The target was a bacterial HPr domain-containing protein.

Target sequence: MGAVSKDVTIVNKRGLHARASAKFVGTVAEMDGCRVTVTKDGTCAGGGSILGLMMLGAAKGDTVTLSCEGEAQEARLAELVELVETGFGEE

Starting minibinder: GFEEFKKDIEEDMLDAIRLIPLFRGAEIERIPMRDLSSDTVRTSAYLIETSGRRYILANRGTLLPDGAERWKYSLRPQ

The two are predicted to dock like this:
Amino acid sequence: MGAVSKDVTIVNKRGLHARASAKFVGTVAEMDGCRVTVTKDGTCAGGGSILGLMMLGAAKGDTVTLSCEGEAQEARLAELVELVETGFGEE
Amino acid sequence: GFEEFKKDIEEDMLDAIRLIPLFRGAEIERIPMRDLSSDTVRTSAYLIETSGRRYILANRGTLLPDGAERWKYSLRPQ
């Protein structure tokens, strides 16, 4: 069973800034047994790293690839996709 | 507007300092940056000292015409 992935477009005004990255990391912290990564333009960050996510520089309109491999990977990917598509709860 | 954008950058830098575990308990000093003539670009930078190490955390933000904010972070040892 291999990883599942999906491309998603950043929709919030500030993109993957500090608070958005922290919310993503907080969600990933509940996903024991699943490896999560976020990739932008060939650069990959671990889903558990606030600094790494911020360093991707993903802005509104950018596409990132979310990848999940492990326990409940399809449901967990869907949850992370929804978090990004709803703008991390931001405008 | 650009004044709100500048506030957004400063709030985010302080959030990053509070949220990133590497910086927990660090001494923080804002580095004065020259005010640029541009009304679309703003850089904010902080000197961070923790565990005997010094870092410069910076964010160069650009305000796009559609109101989106593009931010580029850097972290460099000093």

Every structure and outcome here reflects a computed view of the interface, not an experiment.

## Round 1: Three helix aspartates

D8->I, D12->M and D15->W replaced three acids on the binder's helix 1. D8 had formed salt bridges with target K13 and R14, D12 had hydrogen-bonded to target H17 and the A18 backbone, and D15 had paired with target R19.

Predicted affinity fell sharply. The binder shifted, I8 and W15 found no lasting partners, and M12 only grazed target A22. Hydrophobic side chains probably suited this basic patch poorly, and the starting design remained the incumbent.

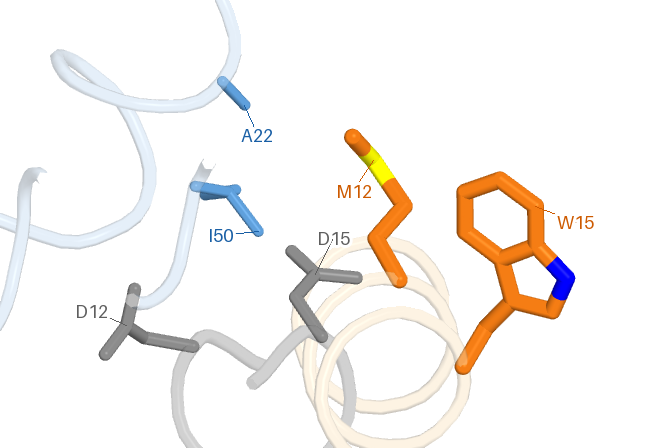
D12->M and D15->W near target A22 and I50, with the old binder overlaid on the new pose, old side chains gray, new ones orange and target residues blue. Throughout, dashed lines are the polar contacts of just the one model drawn; the discussion ignores those that don't recur across predictions.

## Round 2: Helix 1 and strand 5

Next came E4->V, Y73->R and L75->F. Binder Y73 had rested against target M54, while E4 had brushed target K13 and L75 had skimmed target L51 and M55.

The modelled interface deteriorated severely, and the binder could no longer be placed reliably. A charge beside hydrophobic M54 may have been costly, but the three effects could not be separated.

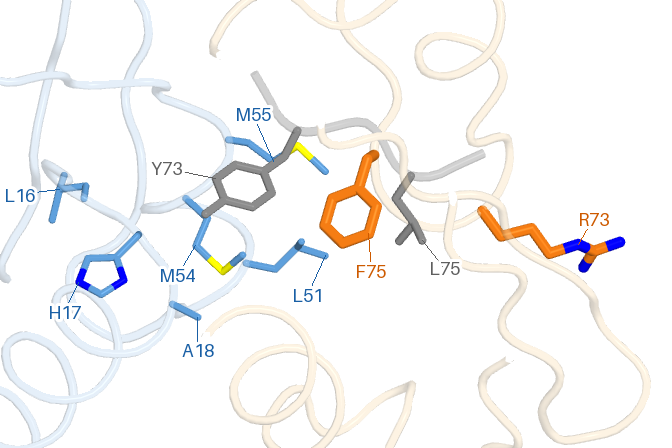
Y73->R and L75->F, superimposed on the earlier pose, near target H17, L51, M54 and M55.

## Round 3: Along the helix face

D8->Y and D12->I replaced the binder acids that engaged target K13, R14, H17 and A18, while A16->Y enlarged a residue touching target M54.

The set was predicted to be strongly deleterious. Y8 reached target R14 and H17, and Y16 met target A18 and R19, but I12 held nothing and binder D15 lost its salt bridge. The new packing apparently could not replace the polar network.

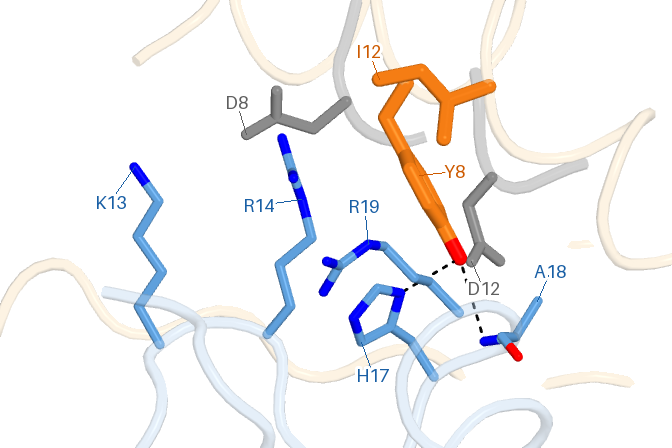
D8->Y and D12->I with target K13, R14, H17, A18 and R19.

## Round 4: Position 35

D35->T removed a charge from the binder's strand 2, at a site with no stable target contact.

The mutation was predicted to be neutral and was not kept. T35 also stayed off the target, which probably explained the indifference, although binder R70 gained a hydrogen bond to the backbone of target G57.

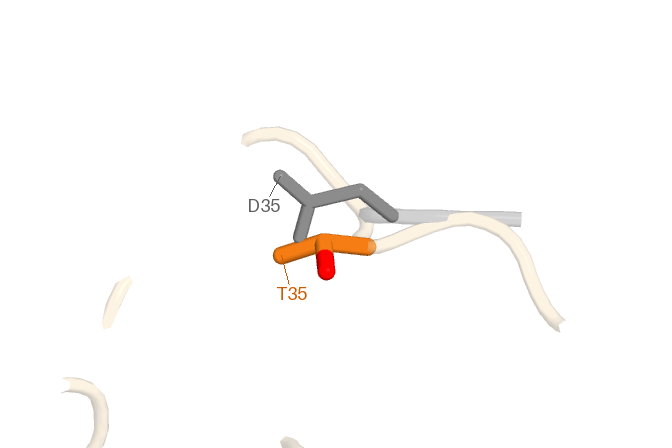
D35->T, with the old binder overlaid on the new pose and no target residue near enough to draw.

## Round 5: The tyrosine hydroxyl

Y73->F removed the hydroxyl from the binder ring that lay against target M54.

Predicted affinity fell. F73 still touched M54, but binder D12 exchanged its hydrogen bond to target H17 for salt bridges with R14 and R19, and binder D8 lost its bridge to target K13. The hydroxyl may have helped maintain the arrangement of these polar contacts.

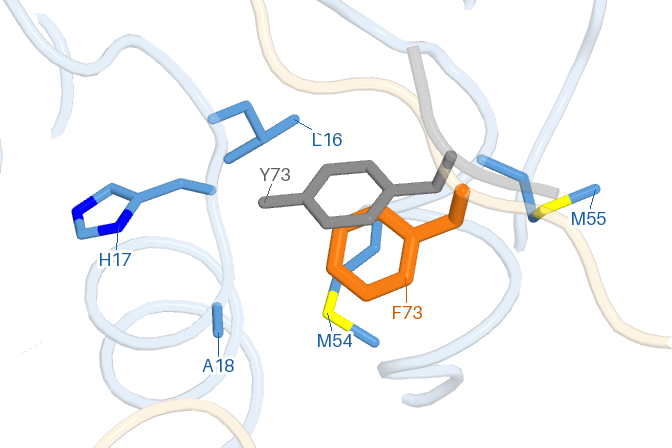
Y73->F among target L16, H17, A18, M54 and M55.

## Round 6: Position 68

A68->S added a hydroxyl to a small residue on the binder's strand 5 that touched target K60.

Predicted affinity was essentially unchanged, and the incumbent stayed. S68 made no persistent contact, suggesting that the alanine's contact had contributed little.

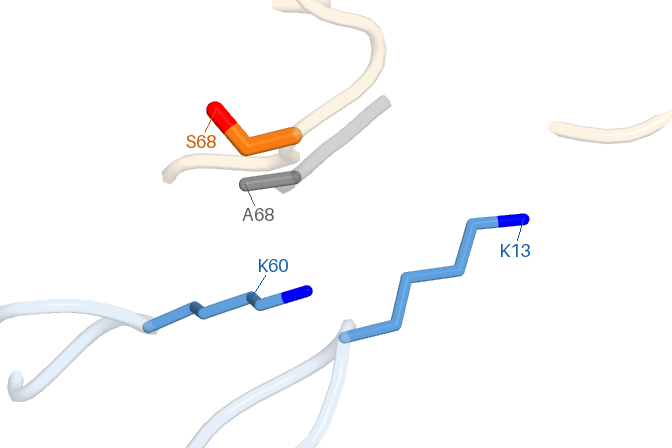
A68->S beside target K13 and K60.

## Round 7: A charge reversal

E10->R reversed a charge on the binder's helix 1, where the glutamate had no regular target partner.

The mutation was predicted to be beneficial, and this variant became the incumbent. R10 did not engage the target either. Elsewhere, binder E4 gained a backbone hydrogen bond with target R14, and binder D12 and M13 settled against target R19 and M54, respectively. D12's hydrogen bonds and D8's bridge to target K13 were lost. The effect seemed indirect, and these exchanges did not clearly explain it.

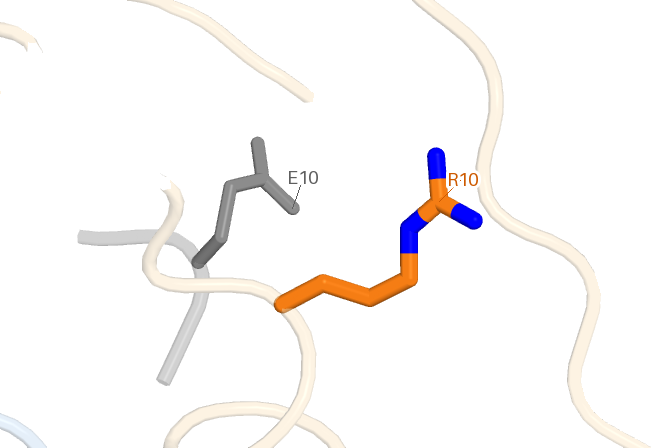
E10->R, with the old binder overlaid on the new pose and no target residue within drawing range.

## Round 8: Position 16

A16->V enlarged a binder alanine that, in the new incumbent, nestled against target A18, I50 and M54.

The change was predicted to be neutral and was left behind. V16 touched target A18 and A22, and binder I20 and Y73 gained packing while M13 and L19 lost some. The extra bulk seemed merely to redistribute contacts.

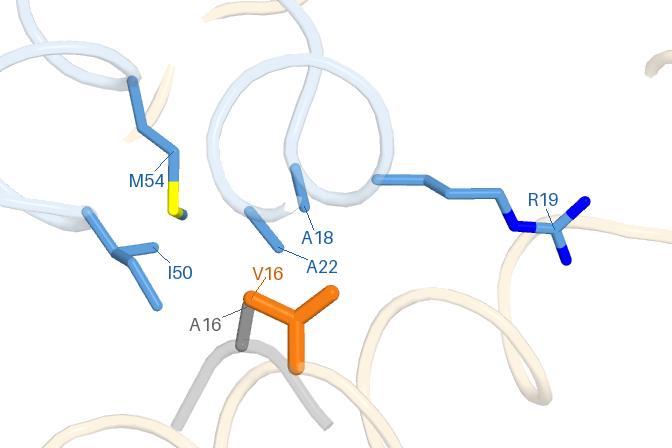
A16->V with target A18, R19, A22, I50 and M54.

## Round 9: An isomer in the loop

I20->L moved the branch point of a binder loop residue that leaned on target L51.

This was expected to reduce affinity. L20 reached both I50 and L51 on the target, but the contacts gained in round 7 by binder E4, D12 and M13 gave way to the older polar ones. Side-chain shape here may have influenced how the helix sat.

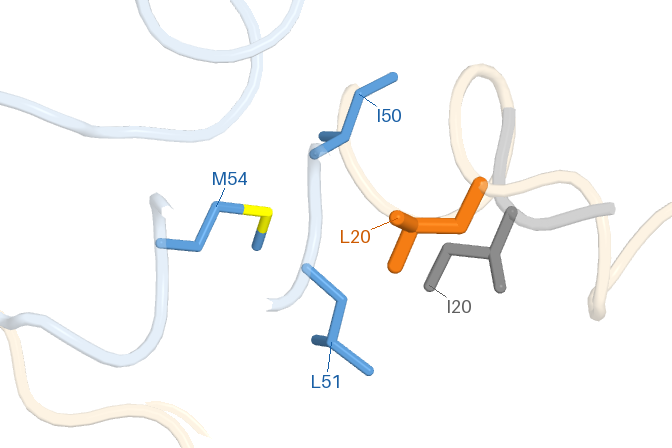
I20->L near target I50, L51 and M54, with the old binder overlaid on the new pose.

## Round 10: Positions 67, 68 and 70

G67->A, A68->Q and R70->Q arrived together. Binder G67 had grazed target K13, and A68 had touched target K60. Binder R70, though near the like-charged target K40, had bridged to D62, lain against A59 and hydrogen-bonded to the G57 backbone.

Predicted affinity dropped steeply, and no dependable binding arrangement emerged. Losing the arginine's reach and charge was a plausible cause, though replacing the flexible glycine could also have mattered.

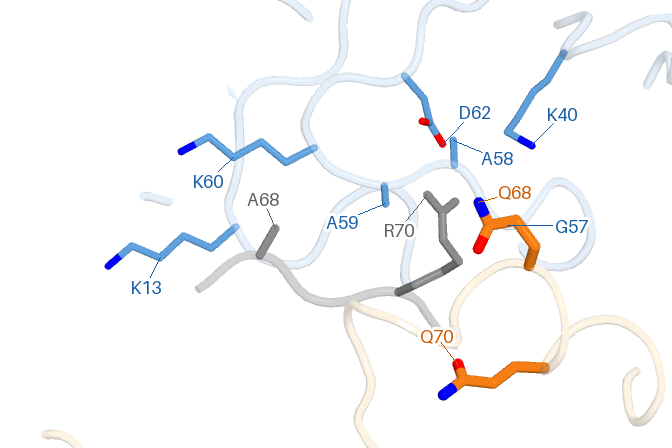
R70->Q and A68->Q, superimposed on the earlier pose, near target K13, K40, G57, A59, K60 and D62.

## Round 11: Loop and strand together

This round combined I20->S, A68->Q and Y73->I. Binder I20 had contacted target L51, A68 had met target K60, and Y73 had covered target M54 while hydrogen-bonding to the A18 backbone.

The modelled interface deteriorated. On the target, L51 still met S20, the K60 backbone bonded to Q68, and M54 and M55 touched I73. Losing the tyrosine and the loop's hydrophobic bulk perhaps outweighed these contacts.

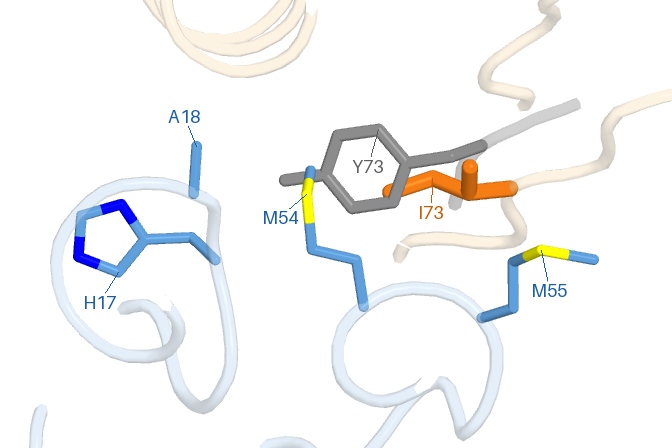
Y73->I with target H17, A18, M54 and M55.

## Round 12: Position 69

E69->Y replaced a binder glutamate that formed a salt bridge with target R14 and a backbone-to-backbone hydrogen bond with target K13.

Predicted affinity rose, and Y69 joined R10 in the incumbent. The tyrosine kept the backbone bond and lay against both K13 and R14, whose long side chains offer a good surface for an aromatic ring. Binder E4 took up a salt bridge with R14, possibly compensating for the missing acid, and binder D12 regained its hydrogen bonds to target H17 and A18.

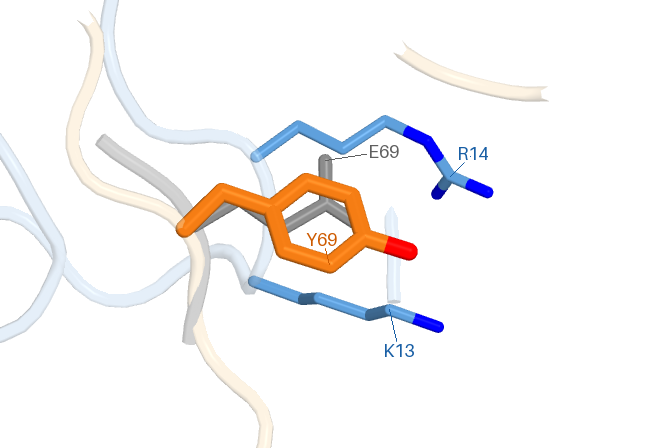
E69->Y beside target K13 and R14.

## Round 13: Three scaffold sites

E29->L, T50->V and G61->A altered the binder's strand 1, a loop and strand 4. None of the original residues had held on to the target.

The combination was predicted to be deleterious. The replacements made no lasting contacts either, while binder D12 gained packing against target H17 and binder E4 lost its bridge to target R14. An effect on the binder's own fold was possible, but the cause remained unclear.

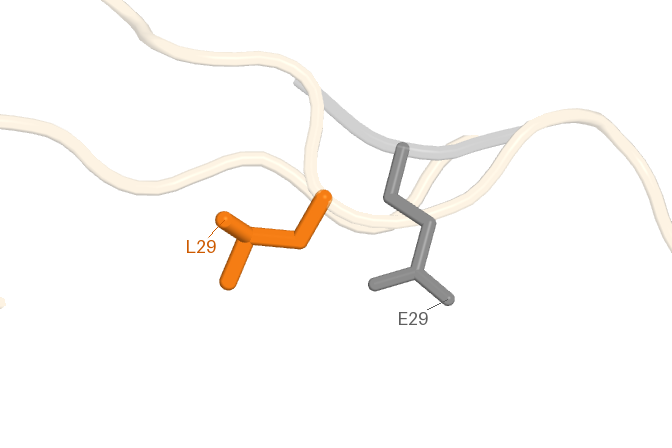
E29->L, with no target residue close enough to show.

## Round 14: The tryptophan

W71->I shrank a binder residue that rested on target H17 and hydrogen-bonded to the backbone of target R14.

Predicted affinity fell, so the incumbent kept W71. I71 only skimmed target R14, H17 and G57. Isoleucine lacks both the broad ring and its hydrogen-bond donor, which probably mattered in this background.

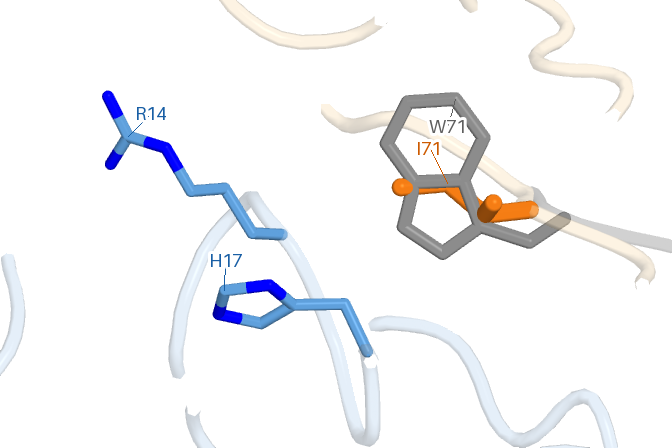
W71->I beside target R14 and H17.

## Round 15: Three strands

D35->T and W71->I returned, now with I48->K on the binder's strand 3. Binder D35 and I48 had no stable target partners, whereas W71 engaged target R14 and H17.

Together they were expected to enhance affinity, and all three entered the incumbent. T35 and K48 stayed off the target, and I71 made only glancing contacts. Binder D8, D12 and K72 gained packing against target R14, H17 and M55, respectively, while binder E4 lost its salt bridges.

Alone, D35->T had appeared neutral in the starting design, and W71->I had appeared deleterious. K48 or the combination may have reseated the binder, but I48->K was never tested separately.

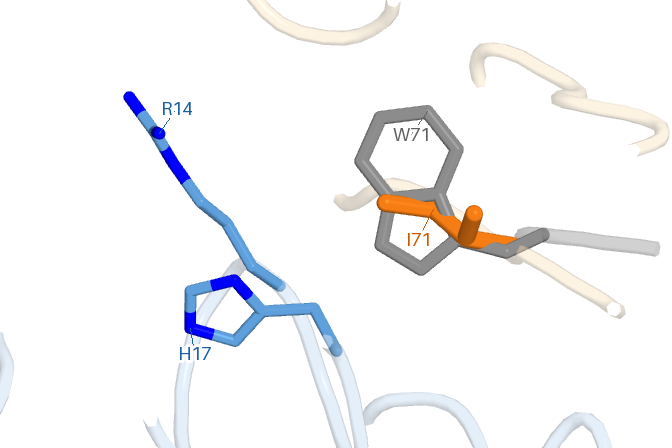
W71->I in the triple variant, with target R14 and H17.

## Round 16: Positions 12, 16 and 73

D12->F, A16->M and Y73->M were made together. Binder D12 had hydrogen-bonded to target H17 and A18. Binder A16 and Y73 had both touched target M54, with Y73 also pairing with it backbone to backbone.

The modelled interface deteriorated greatly. F12 lay against target R14 and H17, M16 against target A18 and M54, and M73 against target M54 and M55, but the hydrogen bonds at positions 12 and 73 were gone. Nonpolar contact again seemed a poor substitute for them.

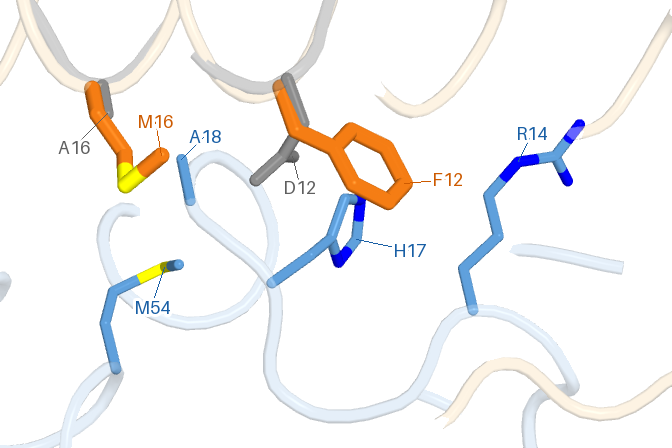
D12->F and A16->M with target R14, H17, A18 and M54.

## The resulting design

The best design came from round 15 and carried E10->R, D35->T, I48->K, E69->Y and W71->I. Its predicted affinity was far above that of the start, and its interface was modelled with confidence.

Final sequence: GFEEFKKDIREDMLDAIRLIPLFRGAEIERIPMRTLSSDTVRTSAYLKETSGRRYILANRGTLLPDGAYRIKYSLRPQ

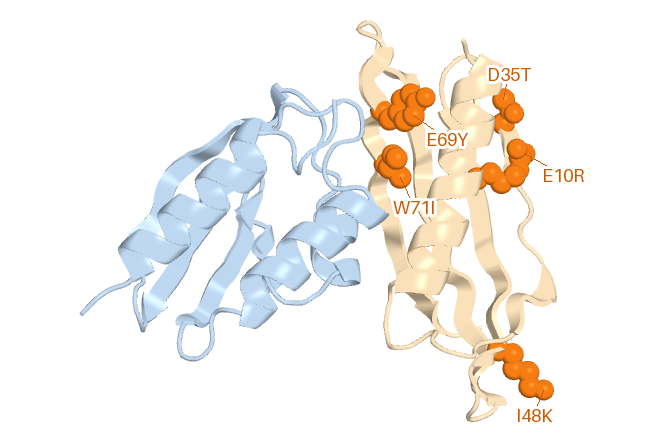
The whole final complex, with the target pale blue, the binder pale orange and side chains that differ from the start as orange spheres.

## What this target wanted

On the binder's helix, the predictions favored acids facing the target's basic patch: D8 at R14, D15 at R19, and D12 at H17 and the A18 backbone. Beside them, they favored a small residue at binder position 16 and the hydrophobic L19 and I20, together covering target A18, A22, I50, L51 and M54.

On strand 5, they favored tyrosine at 69 against target K13 and R14, arginine at 70 reaching target G57 and D62, and tyrosine at 73 on target M54, with both tyrosines also making backbone hydrogen bonds. Binder K72 and L75 added packing against target M55 and L51, respectively.

The predictions argued against hydrophobic replacements for the helix aspartates and against losing R70, although that evidence came only from combined mutations. Every variant that replaced I20 or Y73 fared worse, even with a close chemical relative. Positions outside the interface also mattered to the predictions: arginine was preferred at 10, and isoleucine at 71 was favored only in the company of T35 and K48.